Biochemist: A lone lysine lies among leucines and methionines on our target, the bacterial Cys-tRNA(Pro)/Cys-tRNA(Cys) deacylase. What does a site like that ask of a 64-residue minibinder?

The target sequence is: MTPAINLLKKNKIKFELHKYKHDPACTDFGNEAVEKLGLDANQVFKTLLVELSPKELAVAVLPVSKMLSLKFIAEALGSKKAVMANKDEAQKVTGYLLGGISPLGQKKLLRTIIDESAKSFETIYISGGKRGLDIELNPNDLVKVLNSKYDKVTSK

The starting binder, our first reference, is: MESFPEQIERLMEEAGDSRRGRAFLRRAAVVLALHEGADSWEREYLRQQVDARLEEILDEERAQ

Predicted starting complex, target first:
Amino acid sequence: MTPAINLLKKNKIKFELHKYKHDPACTDFGNEAVEKLGLDANQVFKTLLVELSPKELAVAVLPVSKMLSLKFIAEALGSKKAVMANKDEAQKVTGYLLGGISPLGQKKLLRTIIDESAKSFETIYISGGKRGLDIELNPNDLVKVLNSKYDKVTSK
Amino acid sequence: MESFPEQIERLMEEAGDSRRGRAFLRRAAVVLALHEGADSWEREYLRQQVDARLEEILDEERAQ
């Protein structure tokens, strides 16, 4: 039971859990889920943190197959500039370990953008809050529970 | 997804005749090569840092 799962249960959101055996030697976290669960890489979403100018942390949720556009997320959140947060800060602020960072149930409430490509799927996959655990849910439910919005945040 | 060598090639074209930009990218190429085995967060972090630093260098040159 993770904070992400607890949040979904508290809000009575429909979801499915998908588990796989995490290889401790694997450091390509999002692609491991794609391979071991047999999923579409465009339907599996990674969670990254950025630092906006002036100092504000924010969350981007985008396909593991794509790169984050720092320009697009800064524009989406009304900031002049974004840089990617380092991994120690991301773990400390969210309360999750790398490879298991969920957009759900983070220790601090951060503004969050879901890449607009999520809208083309009935469900998407995100981290369940630990390595080897993914949550499948409706992206509209994700946007609502996070009080977030869709925008284009991918470059390639 | 763009590889580190492909990223450096693209950025070298963007840098054009910039001596500071090209010098930075030569050093960045070494750093990126040393981190081919890093985890996916660190790899994405490094990629973003290299793009951002080149942009800063070129903006500084344009402002002079």

Structural biologist: That lysine is K46, on a target strand, and the binder faces it with its third helix. All structures and binding effects here come from computation rather than measurement.

Biochemist: Does mutating the binder with D39N/Y45H hurt or help?

Structural biologist: It is predicted to hurt. D39, in the loop before helix 3, touches target T27 and F29 and forms a salt bridge with K87, while Y45 lies against target M84, A85 and N86. Losing the charge or shrinking the ring could each matter, but the mutant has no reliable pose.

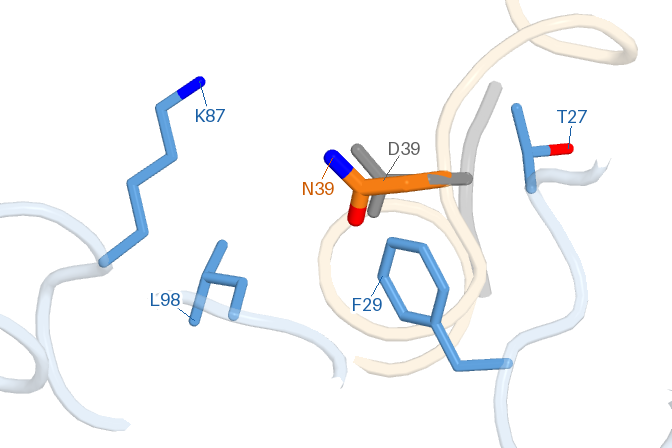
D39N is shown with the old side chain gray, the new one orange, and target T27, F29, K87 and L98 blue. Here and below, any dashes link polar atoms that lie close in one sampled model; the discussion ignores those that don't recur across predictions.

Biochemist: Would M1S/E44V lose grip on the target?

Structural biologist: Yes, its predicted grip loosens. M1 rests on target M67. E44 pairs with target K46, contacts L48 and M84, and hydrogen-bonds to the L68 backbone. Valine cannot supply those polar interactions, though the new contacts are uncertain and M1S may contribute.

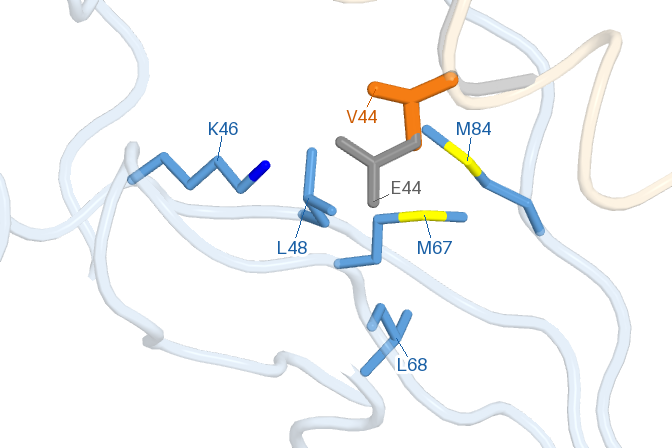
E44V is overlaid on the reference pose beside target K46, L48, L68 and M84.

Biochemist: Which way does binding move with E44D alone?

Structural biologist: Downward, in the model. Aspartate keeps the charge but is one carbon shorter, so it may struggle to reach both target K46 and the L68 backbone in this background. No dependable pose confirms that.

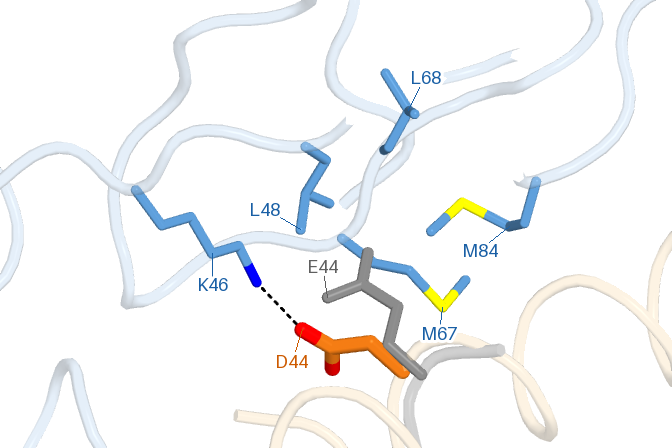
E44D is shown with target K46, L48, L68 and M84.

Biochemist: Would swapping the reference for M1L/D39N/E44P improve our hit?

Structural biologist: No, a setback is predicted. The acids that pair with target K87 and K46 both go, and the residue touching target M67 changes. Proline may also distort helix 3, but the mutant cannot be placed with confidence.

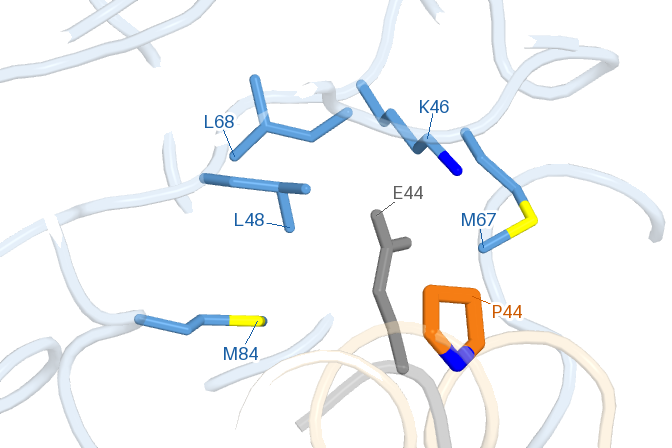
E44P is overlaid on the reference pose near target K46, L48 and M84.

Biochemist: Does E44D/Y45R improve or worsen binding?

Structural biologist: It improves predicted binding and becomes the reference. D44 keeps the bridge to target K46 and contact with M84, without the L68 hydrogen bond. R45 touches only M84 of the tyrosine's target partners, and binder D51 gains target M67. Since E44D alone hurts, Y45R makes the difference alongside D44, though the contacts do not show why.

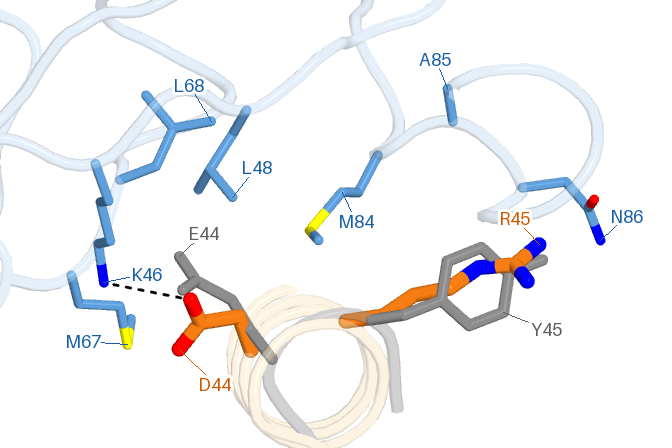
E44D/Y45R is shown with target K46, L48, M84, A85 and N86.

Biochemist: Does D39L/R45L/D51R improve complementarity?

Structural biologist: No, computed binding worsens greatly, with no settled pose. Leucine cannot replace the D39 bridge to target K87, R45 no longer offers its long side chain to target M84, and position 51 reverses charge beside target M67. Any of these could be responsible.

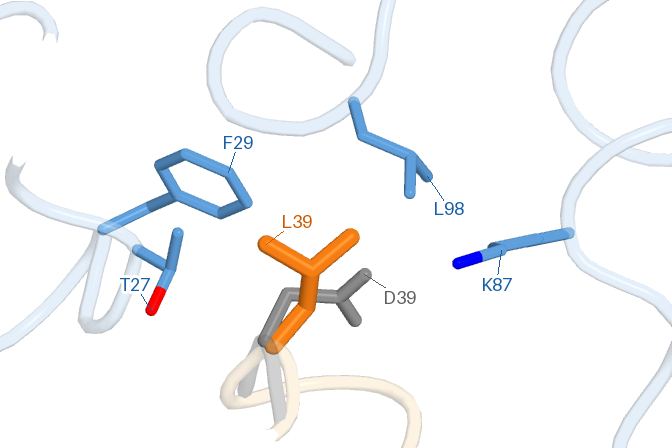
D39L is overlaid on the reference pose near target T27, F29 and K87.

Biochemist: Does D39P/W41Y/R45Y help or hurt?

Structural biologist: It is expected to hurt badly. W41 nestles among target L48, L49, M84, K87, A90, L98 and I101 and hydrogen-bonds to the A85 backbone. Tyrosine probably fills that largely hydrophobic pocket less well, though its placement is unresolved. The mutant also removes the acid facing target K87 and undoes Y45R.

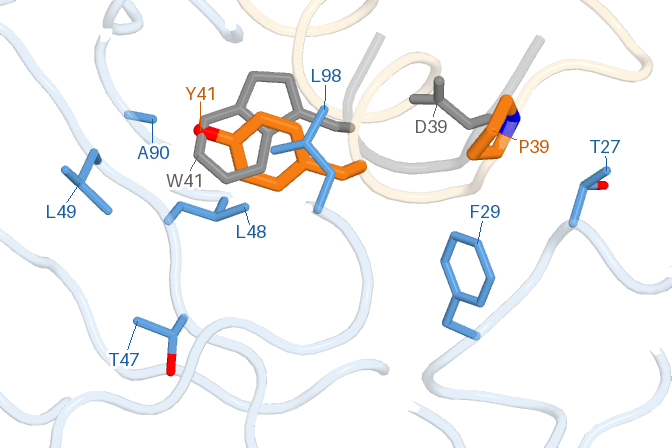
D39P/W41Y is shown with target T27, F29, L48, L49, A90 and L98.

Biochemist: Would M1Y/R43Y/Q48W lose grip?

Structural biologist: Yes, its modelled grip loosens sharply. R43 forms a salt bridge with target D28, which tyrosine cannot. Q48 sits against target M67 and L70 and bonds to the L68 backbone, and M1 also touches M67. Bulky rings may crowd that patch, but no trustworthy pose emerges.

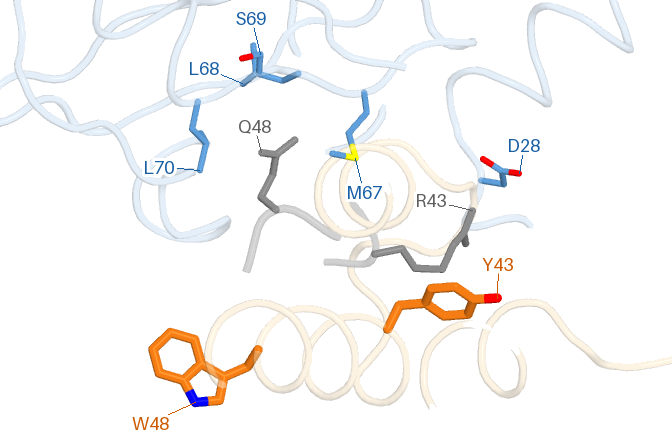
R43Y/Q48W is overlaid on the reference pose with target D28, M67, L68 and L70.

Biochemist: What is the direction of change for D39E/R43K/D44I?

Structural biologist: Steeply downward, by prediction. D39E and R43K preserve the charges facing target K87 and D28 but alter their reach, while D44I removes the partner of target K46. That loss is a plausible cause, but it is not isolated and the new geometry is uncertain.

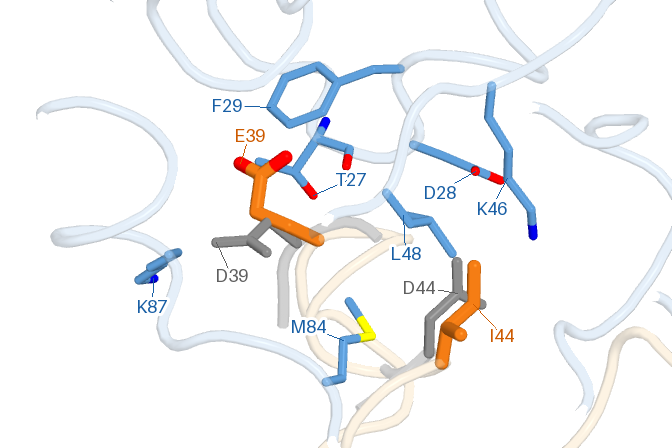
D39E/D44I is overlaid on the reference pose with target T27, K46, M84 and K87.

Biochemist: Would W41Y/D44F make a better hit than the reference?

Structural biologist: No, it is a large predicted setback, without a convincing pose. The ring in the pocket shrinks, and a bulky, uncharged ring replaces the acid beside target K46. Either change could undermine this part of the interface.

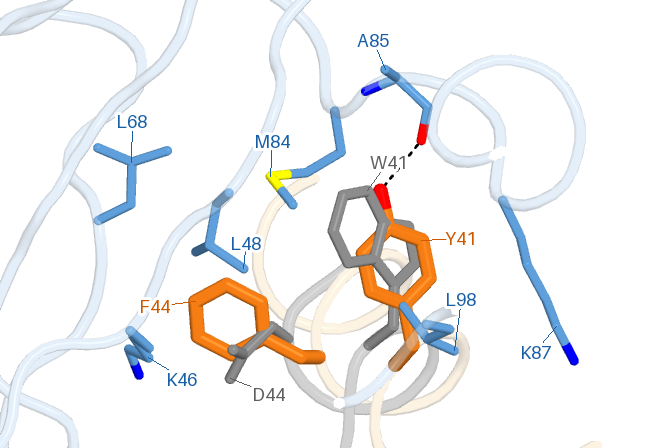
W41Y/D44F is shown with target K46, L48, M84, A85 and L98.

Biochemist: Can you tell me whether R26E/R47M/Q48V improves or worsens binding?

Structural biologist: It improves computed binding, and all three mutations enter the reference. V48 gives up the hydrogen bond to target L68 and nestles against L68, L70 and M84, a greasy patch that plausibly suits it. M47 only grazes target M67, where R47 makes fuller contact, and position 26, on helix 2, has no lasting contact either way. Binder E14 gains a bridge to target K156 while D39 loses its bridge to target K87, so credit is hard to assign.

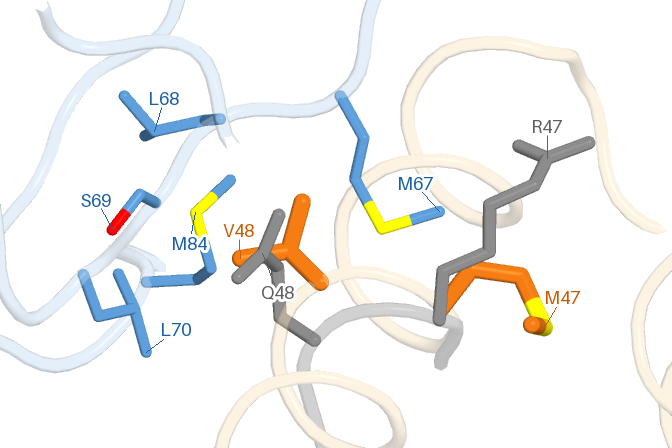
R47M/Q48V is shown with target M67, L68, L70 and M84.

Biochemist: Does V48A improve the fit at the interface?

Structural biologist: Yes, predicted binding improves greatly, making this the reference. Alanine touches only target L70, yet binder L11 now reaches target M67, D39 regains target K87, and W41 regains target L49. Some contacts go, including the E14 bridge. My inference is that a smaller side chain lets the helix seat better.

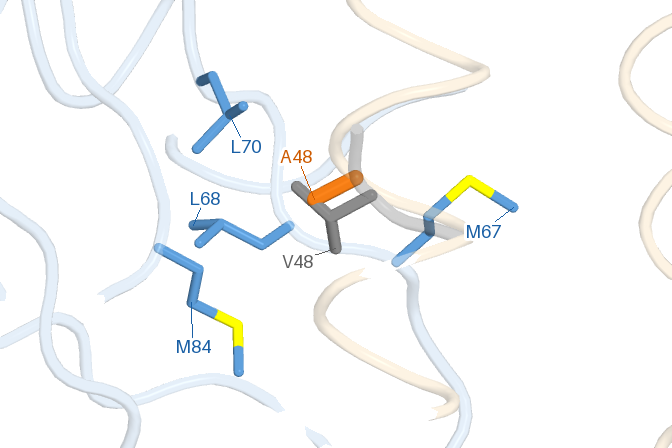
V48A is shown with target M67, L68, L70 and M84.

Biochemist: Does S40I/D44Q hurt or help?

Structural biologist: It hurts severely in the model. S40 hydrogen-bonds to the backbone of target T27 and F29, whereas I40 merely leans on them. Q44 keeps contact with target L48 but loses M84 and the K46 bridge. Both mutations remove polar anchors, so both may contribute.

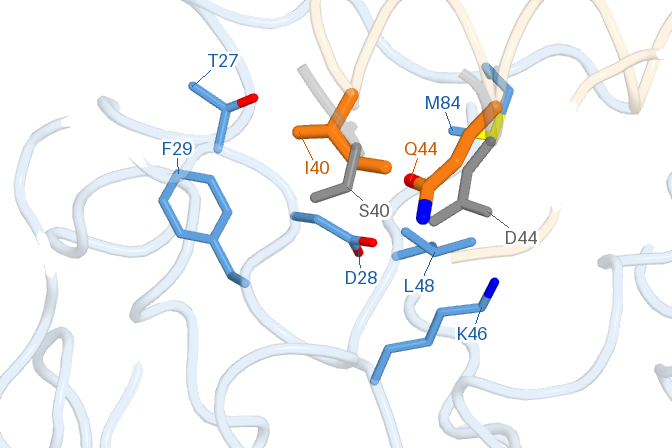
S40I/D44Q is shown with target T27, F29, K46 and L48.

Biochemist: If Q49A were made, would it lose grip?

Structural biologist: Yes, its expected grip loosens a great deal. Glutamine and alanine both just brush target L70, so local contacts do not explain it. Binder L11 loses target M67 while R45 gains target A85 and N86, which may reflect a shift of the whole binder.

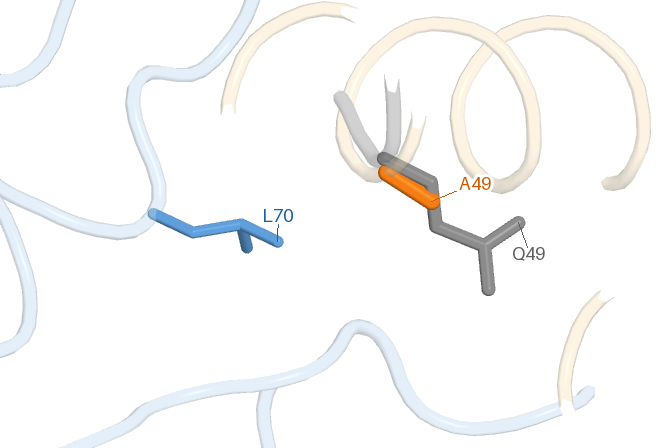
Q49A is shown with target L70.

Biochemist: In which direction does E26R move binding?

Structural biologist: Neither way appreciably, by prediction, so the reference keeps E26. Neither side chain holds a contact with the target. This reversal suggests that the earlier triple mutant owes its gain to position 47, 48 or both.

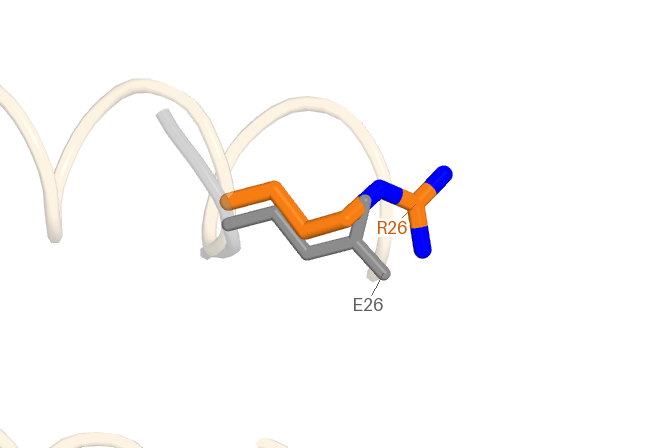
E26R is shown with no target residue near enough to draw.

Biochemist: Would trading the reference for M47R/Q49A improve our hit?

Structural biologist: No, the model gives a major setback. Position 47 still meets target M67, and 49 still skims L70. Binder L11 loses target M67, and D39 loses its bridge to target K87 while gaining hydrogen bonds to T27. Q49A alone is already very costly, so M47R cannot be blamed separately.

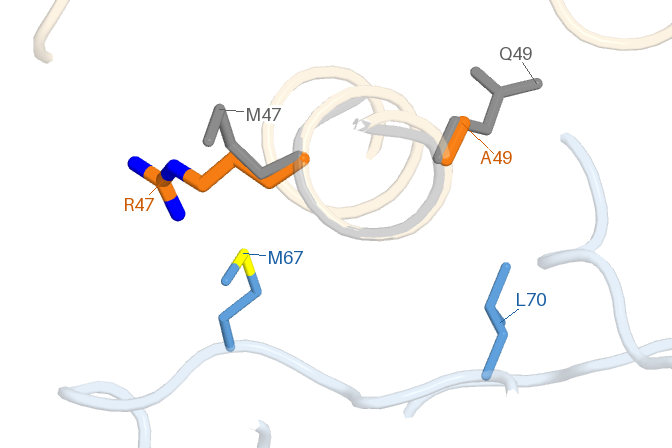
M47R/Q49A is shown with target M67 and L70.

Biochemist: Is binding better or worse with D39S/D44R/R45K?

Structural biologist: Far worse, as computed, with no clear pose. Serine removes the charge facing target K87, and arginine puts a positive charge where target K46 would probably repel it. The effect of lysine replacing R45 beside target M84 cannot be separated out.

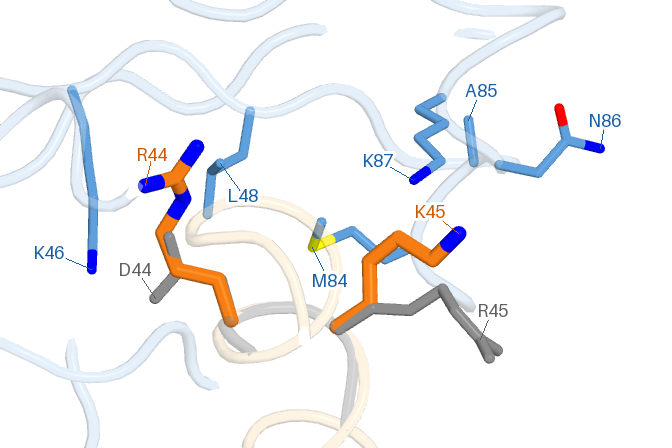
D44R/R45K is overlaid on the reference pose with target K46, L48, M84 and K87.

Biochemist: Does E42D/Q49G/D51R improve complementarity?

Structural biologist: No, predicted binding worsens. D42 bridges to target K87, where E42 has no steady partner, and R51 exchanges target M67 for a hydrogen bond to S155. G49 still scarcely meets target L70. Glycine may destabilize helix 3 enough to outweigh the new contacts, but that is conjecture.

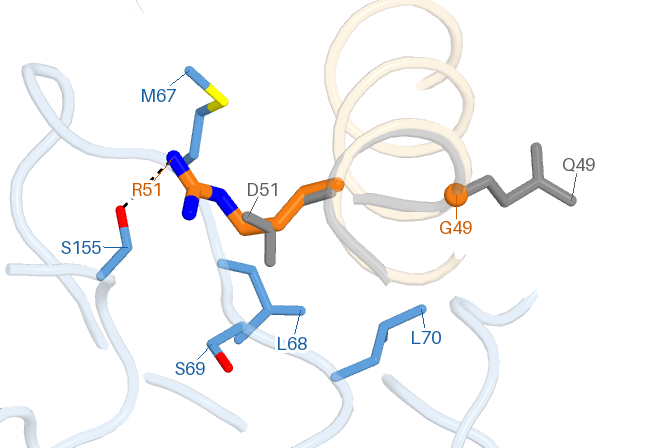
Q49G/D51R is shown with target M67, L70 and S155.

Biochemist: Which design comes out best overall?

Structural biologist: The one carrying R26E/E44D/Y45R/R47M/Q48A, which has a confidently modelled interface and is predicted to bind far better than the start.

Its sequence is: MESFPEQIERLMEEAGDSRRGRAFLERAAVVLALHEGADSWERDRLMAQVDARLEEILDEERAQ

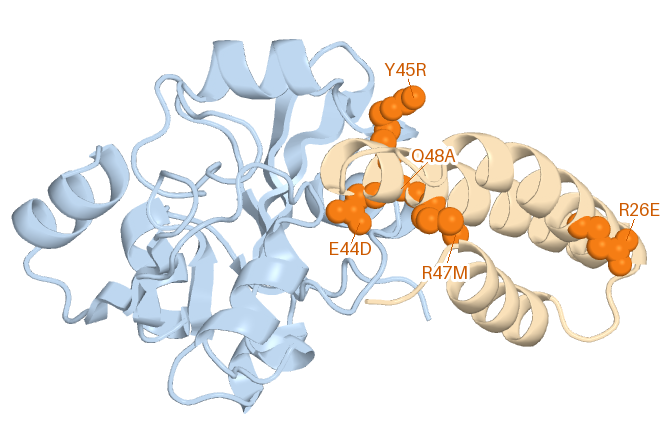
The final complex is shown with the target pale blue, the binder pale orange, and side chains that differ from the start as orange spheres.

Biochemist: So what does this target want from a binder?

Structural biologist: The predictions favor tryptophan at binder position 41 for the hydrophobic pocket, aspartate at 39 for target K87, serine at 40 for the backbone of target T27 and F29, and an acid at 44 for target K46. Most of that rests on contacts and combined mutations. Aspartate at 44 is favored when arginine accompanies it at 45.

Further along the helix, they favor a small alanine at 48 against target L70 and glutamine at 49, despite its sparse contact. Methionine at 47 is compatible with target M67, and position 26 accepts either charge. They argue against removing or reversing the anchoring acids, shrinking the tryptophan, adding bulk at 48 and, more tentatively, putting proline or glycine in helix 3.